# An antibody Fv against a bacterial cyclic nucleotide-binding domain

An arginine on a strand near the target's N terminus stood at the centre of this site, where both antibody chains met it. The target was a cyclic nucleotide-binding domain-containing protein from a Nitrospinota bacterium.

Target sequence: MRSIRVKKGDVVFAEGSISDAFYIILDGHFEISKLDSLGNKRLIGTLRPNEFFGEMGLITGESRTATVKALSHGELLIFSHDEFNDLLNKKPKFLRPILRVMAKRLSDSLPQAK

Starting heavy and light variable domains: VH: EVKLEESGGGLVQPGGSMKLSCAASGFTFKDNYMDWVRQSPEKGLEWVAEISTKEKNYAIHYAESVKGRFTVSRDDSKSSVYLQMNSLRAEDTGIYYCSGDGDKYWGQGTLVTVSA VL: QVVLTQSPGIMSASPGEKVTITCSASSSVGLMYWFQQKPGTSPKLWIYSTSNLASGVPARFRGSGSGTSYSLTISRMEAEDAATYYCQQHTRNSYTFGGGTKLEIK

Folding the sequences together gives this model.
Amino acid sequence: MRSIRVKKGDVVFAEGSISDAFYIILDGHFEISKLDSLGNKRLIGTLRPNEFFGEMGLITGESRTATVKALSHGELLIFSHDEFNDLLNKKPKFLRPILRVMAKRLSDSLPQAK
Amino acid sequence: EVKLEESGGGLVQPGGSMKLSCAASGFTFKDNYMDWVRQSPEKGLEWVAEISTKEKNYAIHYAESVKGRFTVSRDDSKSSVYLQMNSLRAEDTGIYYCSGDGDKYWGQGTLVTVSA
Amino acid sequence: QVVLTQSPGIMSASPGEKVTITCSASSSVGLMYWFQQKPGTSPKLWIYSTSNLASGVPARFRGSGSGTSYSLTISRMEAEDAATYYCQQHTRNSYTFGGGTKLEIK
């Protein structure tokens, strides 16, 4: 694992790209977005230090489901696919926080019933 | 229109000191990290120093080759960044650029020559 | 510190040829940046975050790669593309550039 610095406006990865890494935010603010059916940007949410992203495609085997863009200069801890699997196998205490984030993101993506 | 203009370069003896200035306009200077990068024929492009924003408490990073000898600073009210260079060595010779807005903008550079 | 090795150091291409410039990192990096420099001018950001073209960069340019291996590709060489290209990476407390690739028009 290693850390990288990102500049304001950097696209860490784009919707539809290959899922090859998991990221933990050490510093900075990031946005998650998708394109709607008309091709317009729809904001899914923002992320702050100590939050993470990029886990879904590594777990599901699918491409990126959203675009992640830096809103500020920042710093990210990067885990390759193998490093991510190693993290989960050797430090199972990280499983519950990841599951909580995935459940929250799933809940937020569901239509409001009323 | 964005402009970055470096000044203060020239000829200096080894062991001497020099202060470079970079005046910026055309973008929101206070919200952007600023960097110093130098270029020489022998070493190509080398990053020298970075200074962050007020939001990041003006955190500073230096290349190992200049740490302890160079000091970067900024004045947001003047939209300016500075590089104080002490204990200069021959290998510090080069064109010094300031850059900003994610390295989107670069000045024209100022030449620093360290020679006896 | 991450060392970036560009290949080739110098190359020539005729108008219309496909050009590929590579940048190899001594250890894995997450994103790569590319700069174009013409003689007598300062570097210009050309490709950011591995694959995104900076403003005003012609669509014939592409960036790609991951891990330790990155490339800049020009689908069809034009005379104005003759320049030196530098790759750059940002790891914690280290910014490093490649040694450059001088691209000449035949």

Every structure and every effect on binding described here came from computation, and none was measured. Residues are numbered sequentially along each chain, without an antibody numbering scheme.

In the starting model, that arginine, target Arg5, formed a salt bridge with heavy Glu50, hydrogen-bonded to heavy His61 and lay against light His90 and Tyr95. Target Lys7 paired with heavy Asp103, while target Asp10 took hydrogen bonds from light Tyr33 and Ser49. Each variant was built on, and compared with, the best design so far, called the working design.

1. The first variant combined heavy Y33F with light R92S. Heavy Tyr33, in CDR-H1, had rested against target His73, and light Arg92, in CDR-L3, had lain on target Ser3 and paired with Glu75. The predicted effect was to leave affinity about unchanged, and the starting design was kept. Phenylalanine preserved the His73 contact, suggesting that the ring mattered more than its hydroxyl. Serine gave up the salt bridge but hydrogen-bonded to Ser3, including backbone to backbone, which may have compensated.

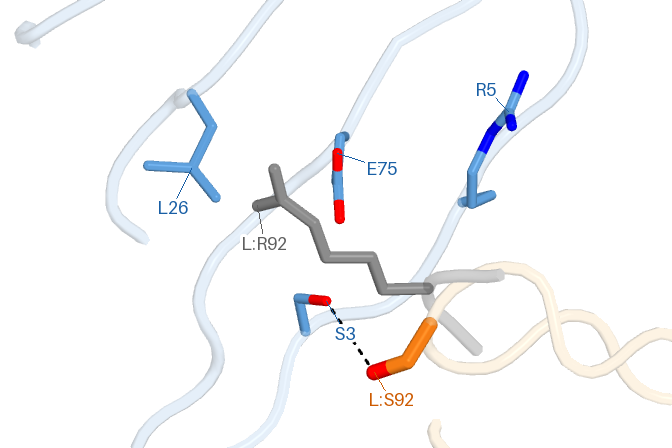
Light R92S beside target Ser3, Arg5 and Glu75, with the old side chain gray, the new one orange and target residues blue. Throughout, dashed lines are the polar contacts of just the one model drawn; a bond that most other predictions lack is treated as absent in the text.

2. Light Y33L/S49Y changed CDR-L1 and CDR-L2 together. Both original residues had hydrogen-bonded to target Asp10, and the serine had also reached the backbone of target Val11. After these mutations, the binder was predicted to bind far more loosely, and they were discarded. No reliable pose emerged. Leucine cannot donate a side-chain hydrogen bond, and tyrosine may have been too large for the serine's place, but the two effects could not be separated.

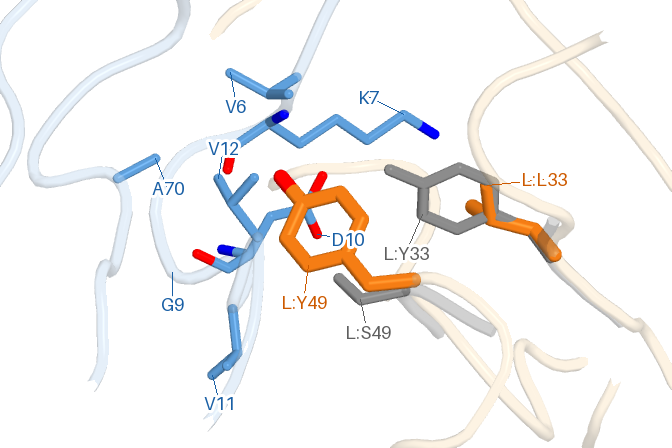
Light Y33L/S49Y laid onto the earlier design's pose, near target Lys7, Asp10 and Val11.

3. Light S49K/T91E replaced the same serine, beside target Asp10 and Val11, and a CDR-L3 threonine that had grazed target Ser3 and Ile4. This variant was expected to show much weaker binding than the working design and was set aside. Its position on the target was uncertain. Although lysine would complement Asp10 in charge, it may not have fitted where a short hydroxyl had, and the new glutamate could also have been responsible.

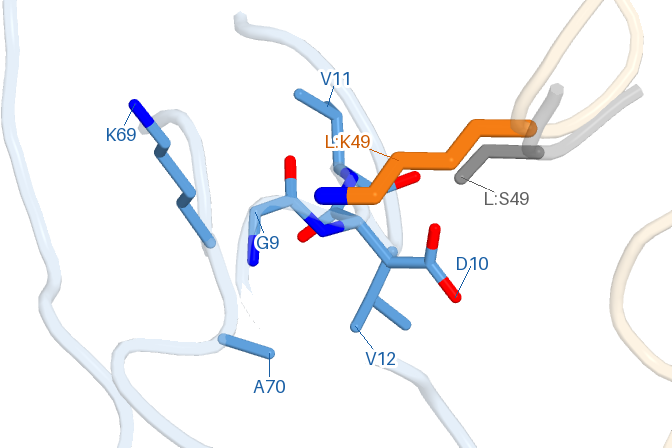
Light S49K superimposed on the earlier design's pose, with target Asp10, Val11 and Lys69.

4. Heavy Y33R and light Y33W exchanged the tyrosines that had lain against target His73 and Asp10, respectively. With both in the binder, computed affinity fell steeply, so neither was retained. The modelling gave no trustworthy arrangement of the complex. Arginine may have been unwelcome near target Arg5 and Lys7, while tryptophan added bulk and removed the hydroxyl available to Asp10.

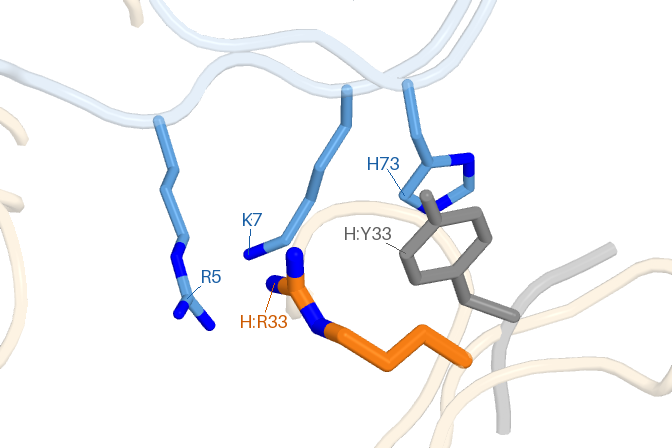
Heavy Y33R with target Arg5, Lys7 and His73.

5. Heavy Y33H altered only the ring that had met target His73. The sequence containing it bound more loosely in the prediction, and the tyrosine stayed. New contacts could not be assigned with confidence. Taken with the tolerated phenylalanine, the result suggested that this position preferred a larger, more hydrophobic ring than imidazole.

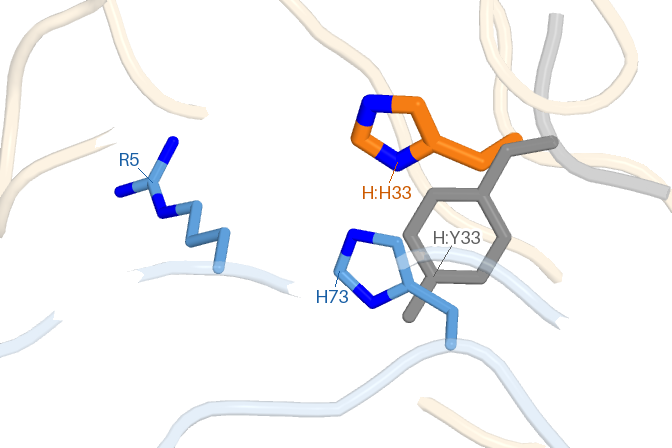
Heavy Y33H next to target Arg5 and His73.

6. Light N52Q lengthened, by one methylene, a CDR-L2 side chain that had only brushed target Val11. The mutation raised predicted affinity greatly, and this variant became the working design. Glutamine now packed against Val11. Its extra reach probably let it cover exposed hydrophobic surface while keeping a polar amide at its tip.

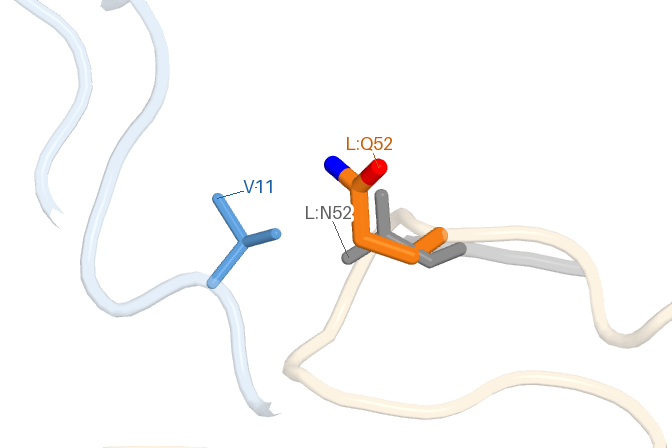
Light N52Q and target Val11.

7. Heavy G102T, in CDR-H3, was paired with light Y95D, in CDR-L3. The glycine had scarcely reached target Lys7, whereas the tyrosine had lain along target Arg5 and hydrogen-bonded to it. After the exchange, the binder was expected to bind much as before, and the pair was not adopted. Threonine contacted target Lys7 and Lys8, aspartate formed a salt bridge with Arg5, and light Leu31 gained contact with target Val12. These additions may merely have offset the lost aromatic packing.

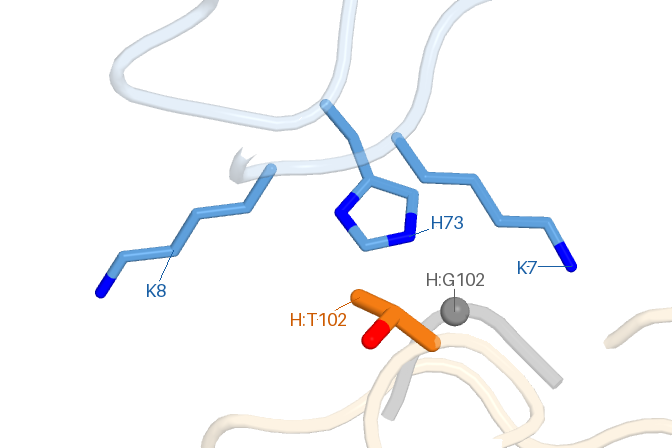
Heavy G102T alongside target Lys7, Lys8 and His73.

8. Heavy G102S came with light T91V. The glycine had been in marginal contact with target Lys7, as had the threonine with target Arg2, Ser3 and Ile4. The variant showed stronger predicted binding than the working design and replaced it. Serine packed against Lys7 and hydrogen-bonded to the backbone of target Lys8. Valine only skimmed Ser3 and Ile4, and light Arg92 lost its salt bridge to target Glu75. The serine's contacts offered a plausible explanation, but neither mutation was tested alone.

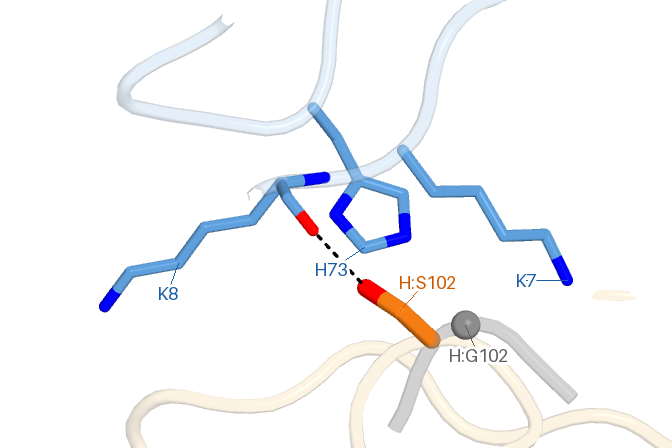
Heavy G102S with target Lys7, Lys8 and His73.

9. Heavy Y33F returned, now with light S49A. The tyrosine had leaned on target His73, and the serine had touched target Val11 and hydrogen-bonded to its backbone and to Asp10. With the binder carrying both, modelled affinity held about steady, and the working design stood. Phenylalanine still met His73, and alanine rested against Asp10. Light Gln52 took over the bond to the Val11 backbone, and heavy Asp35 and light His90 gained polar contacts with target Arg5, although heavy Ser102 and light Ser28 lost hydrogen bonds. Small size at light position 49 therefore seemed more important than the hydroxyl.

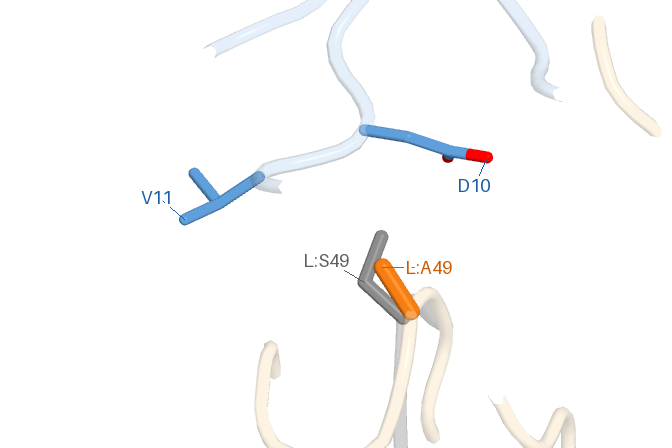
Light S49A beside target Asp10 and Val11.

10. Heavy K56V/D103Y replaced a CDR-H2 lysine that had paired with target Asp27 and a CDR-H3 aspartate that had paired with target Lys7. The resulting sequence was computed to bind far more loosely and was dropped. Valine found no lasting contact, and tyrosine lay against Lys7 without balancing its charge. Heavy Glu50 paired with Lys7, and light Leu31 and Ser66 reached target Asp10 and Asp20, respectively, but these gains apparently could not replace the original salt bridges.

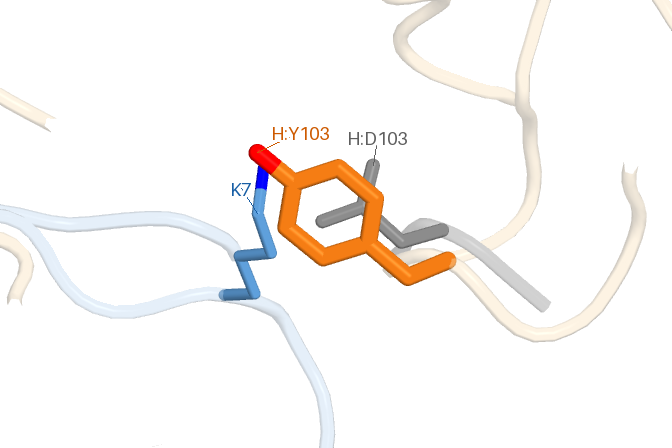
Heavy D103Y and target Lys7.

11. Light S28G removed the side chain of a CDR-L1 serine that had hydrogen-bonded to target Arg2 through both backbone and hydroxyl. It left predicted affinity essentially unchanged, and serine was kept. Glycine preserved the backbone bond, while light His90 gained a bond to the backbone of target Arg5 and light Tyr95 met target Lys7. The hydroxyl thus appeared dispensable.

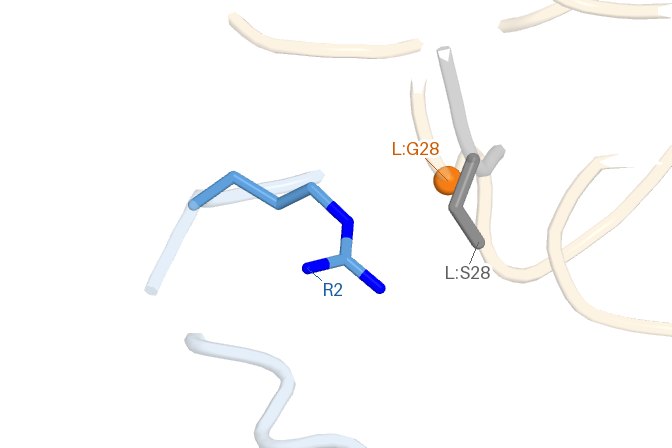
Light S28G next to target Arg2.

12. Light Y33H/Y48R changed the tyrosine that had packed against and hydrogen-bonded to target Asp10, along with a framework tyrosine at the fringe of target Gly9 and Asp10. After these mutations, the binder was predicted to hold the target more loosely, and neither went forward. Arginine lay against Asp10 and formed a salt bridge, but histidine hardly reached it. The new charge pair probably did not repay the loss of a well-placed tyrosine, though the arginine may have had costs of its own.

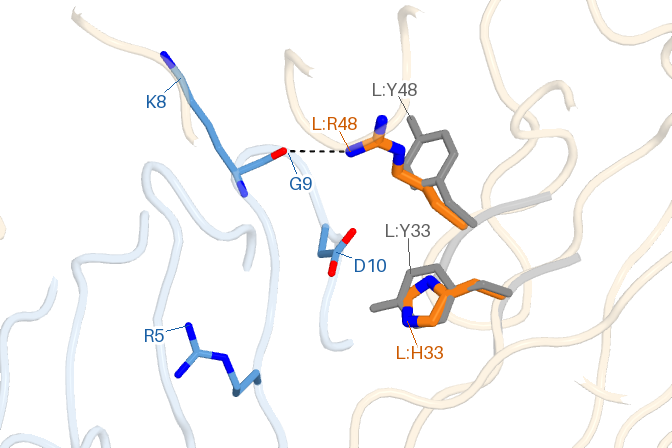
Light Y33H/Y48R with target Lys8, Gly9 and Asp10.

13. Heavy D103V was combined with light S28G. The aspartate had formed a salt bridge with target Lys7, and the serine had bonded to target Arg2. The variant was expected to show weaker binding than the working design and was rejected. Glycine again kept its backbone bond, but valine had no stable partner. Heavy Ser102 lost its bond to target Lys8 and light His90 its packing against Lys7, although light Arg92 regained target Glu75. Since S28G alone had been neutral, losing the aspartate was the likely cause.

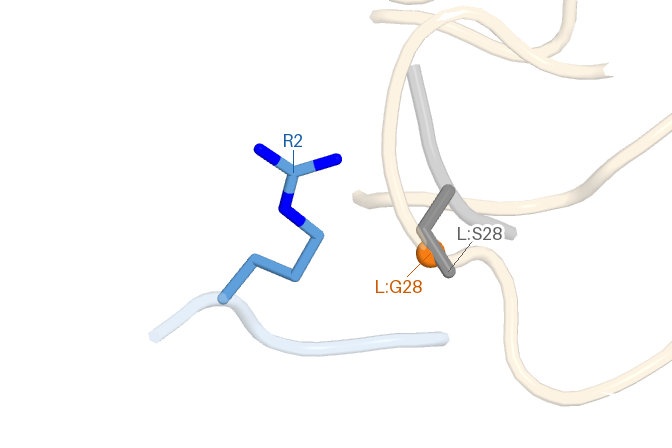
Light S28G in this variant, shown with target Arg2.

14. Light N93L placed a hydrophobic side chain in CDR-L3, where asparagine had made only glancing contact with target Arg5. With leucine there, computed affinity rose, and the variant became the working design. Leucine packed against Arg5, light His90 gained a bond to that residue's backbone, and light Tyr95 reached target Lys7. Arginine offers methylenes and a flat face as well as a charge, and leucine probably covered such surface better than asparagine had.

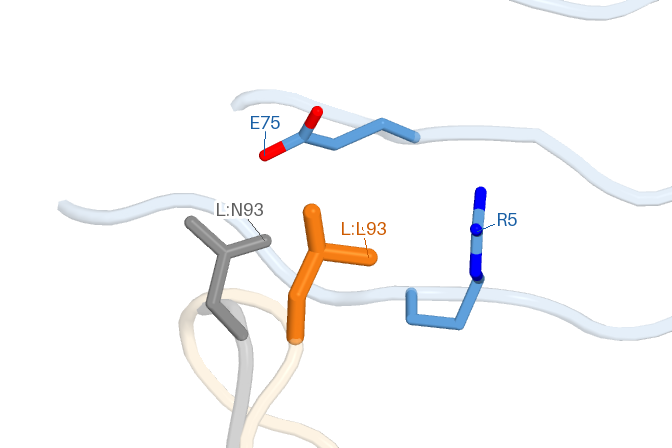
Light N93L beside target Arg5 and Glu75.

15. Heavy S52A removed the hydroxyl from a CDR-H2 serine that had no persistent contact with the target. The sequence containing it was predicted to bind about as tightly as before and was not adopted. Alanine likewise stayed clear of the target, which probably explained the indifference.

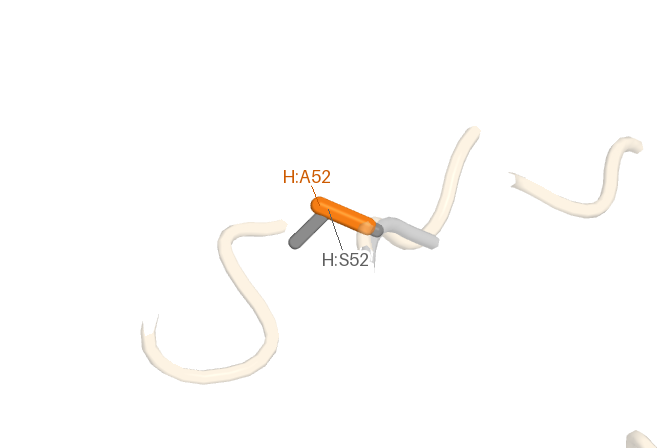
Heavy S52A, with no target residue near enough to be drawn.

The best design overall carried heavy G102S and light N52Q/T91V/N93L. It was predicted to bind far better than the starting design, and its interface was modelled with confidence.

Final sequences: VH: EVKLEESGGGLVQPGGSMKLSCAASGFTFKDNYMDWVRQSPEKGLEWVAEISTKEKNYAIHYAESVKGRFTVSRDDSKSSVYLQMNSLRAEDTGIYYCSGDSDKYWGQGTLVTVSA VL: QVVLTQSPGIMSASPGEKVTITCSASSSVGLMYWFQQKPGTSPKLWIYSTSQLASGVPARFRGSGSGTSYSLTISRMEAEDAATYYCQQHVRLSYTFGGGTKLEIK

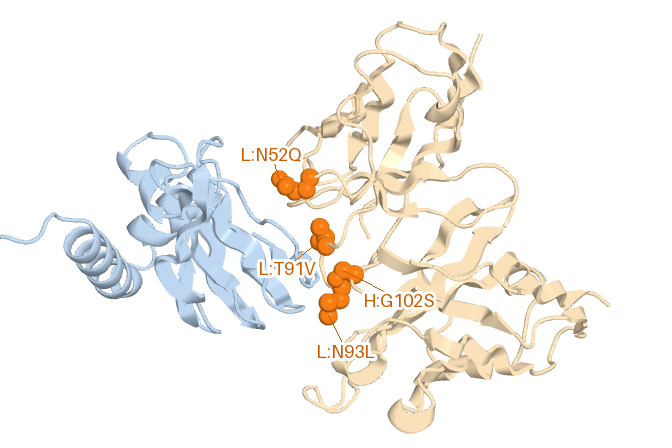
The whole final complex, with the target pale blue, the binder pale orange and the side chains that differ from the start as orange spheres.

The predictions favored a binder that answered the target's charges and also packed around them. In the final model, target Arg5 paired with heavy Glu50 and was flanked by light His90, Leu93 and Tyr95, while the CDR-L3 backbone bonded to the target strand. Target Lys7 paired with heavy Asp35 and Asp103, with heavy Ser102 reaching the neighbouring backbone, and target Asp27 paired with heavy Lys56. The clearest predicted gains came from turning marginal contacts into packing, with glutamine at light 52 against target Val11 and leucine at light 93 against Arg5.

Elsewhere, the predictions favored tyrosine or phenylalanine at heavy 33 against target His73, and tyrosine at light 33 with a small residue at light 49 beside target Asp10. They argued against histidine at heavy 33 and against removing the acid at heavy 103. Replacing light Tyr33 or heavy Lys56, enlarging light Ser49, and placing arginine at heavy 33 or glutamate at light 91 also looked unfavorable, although that evidence came only from paired mutations.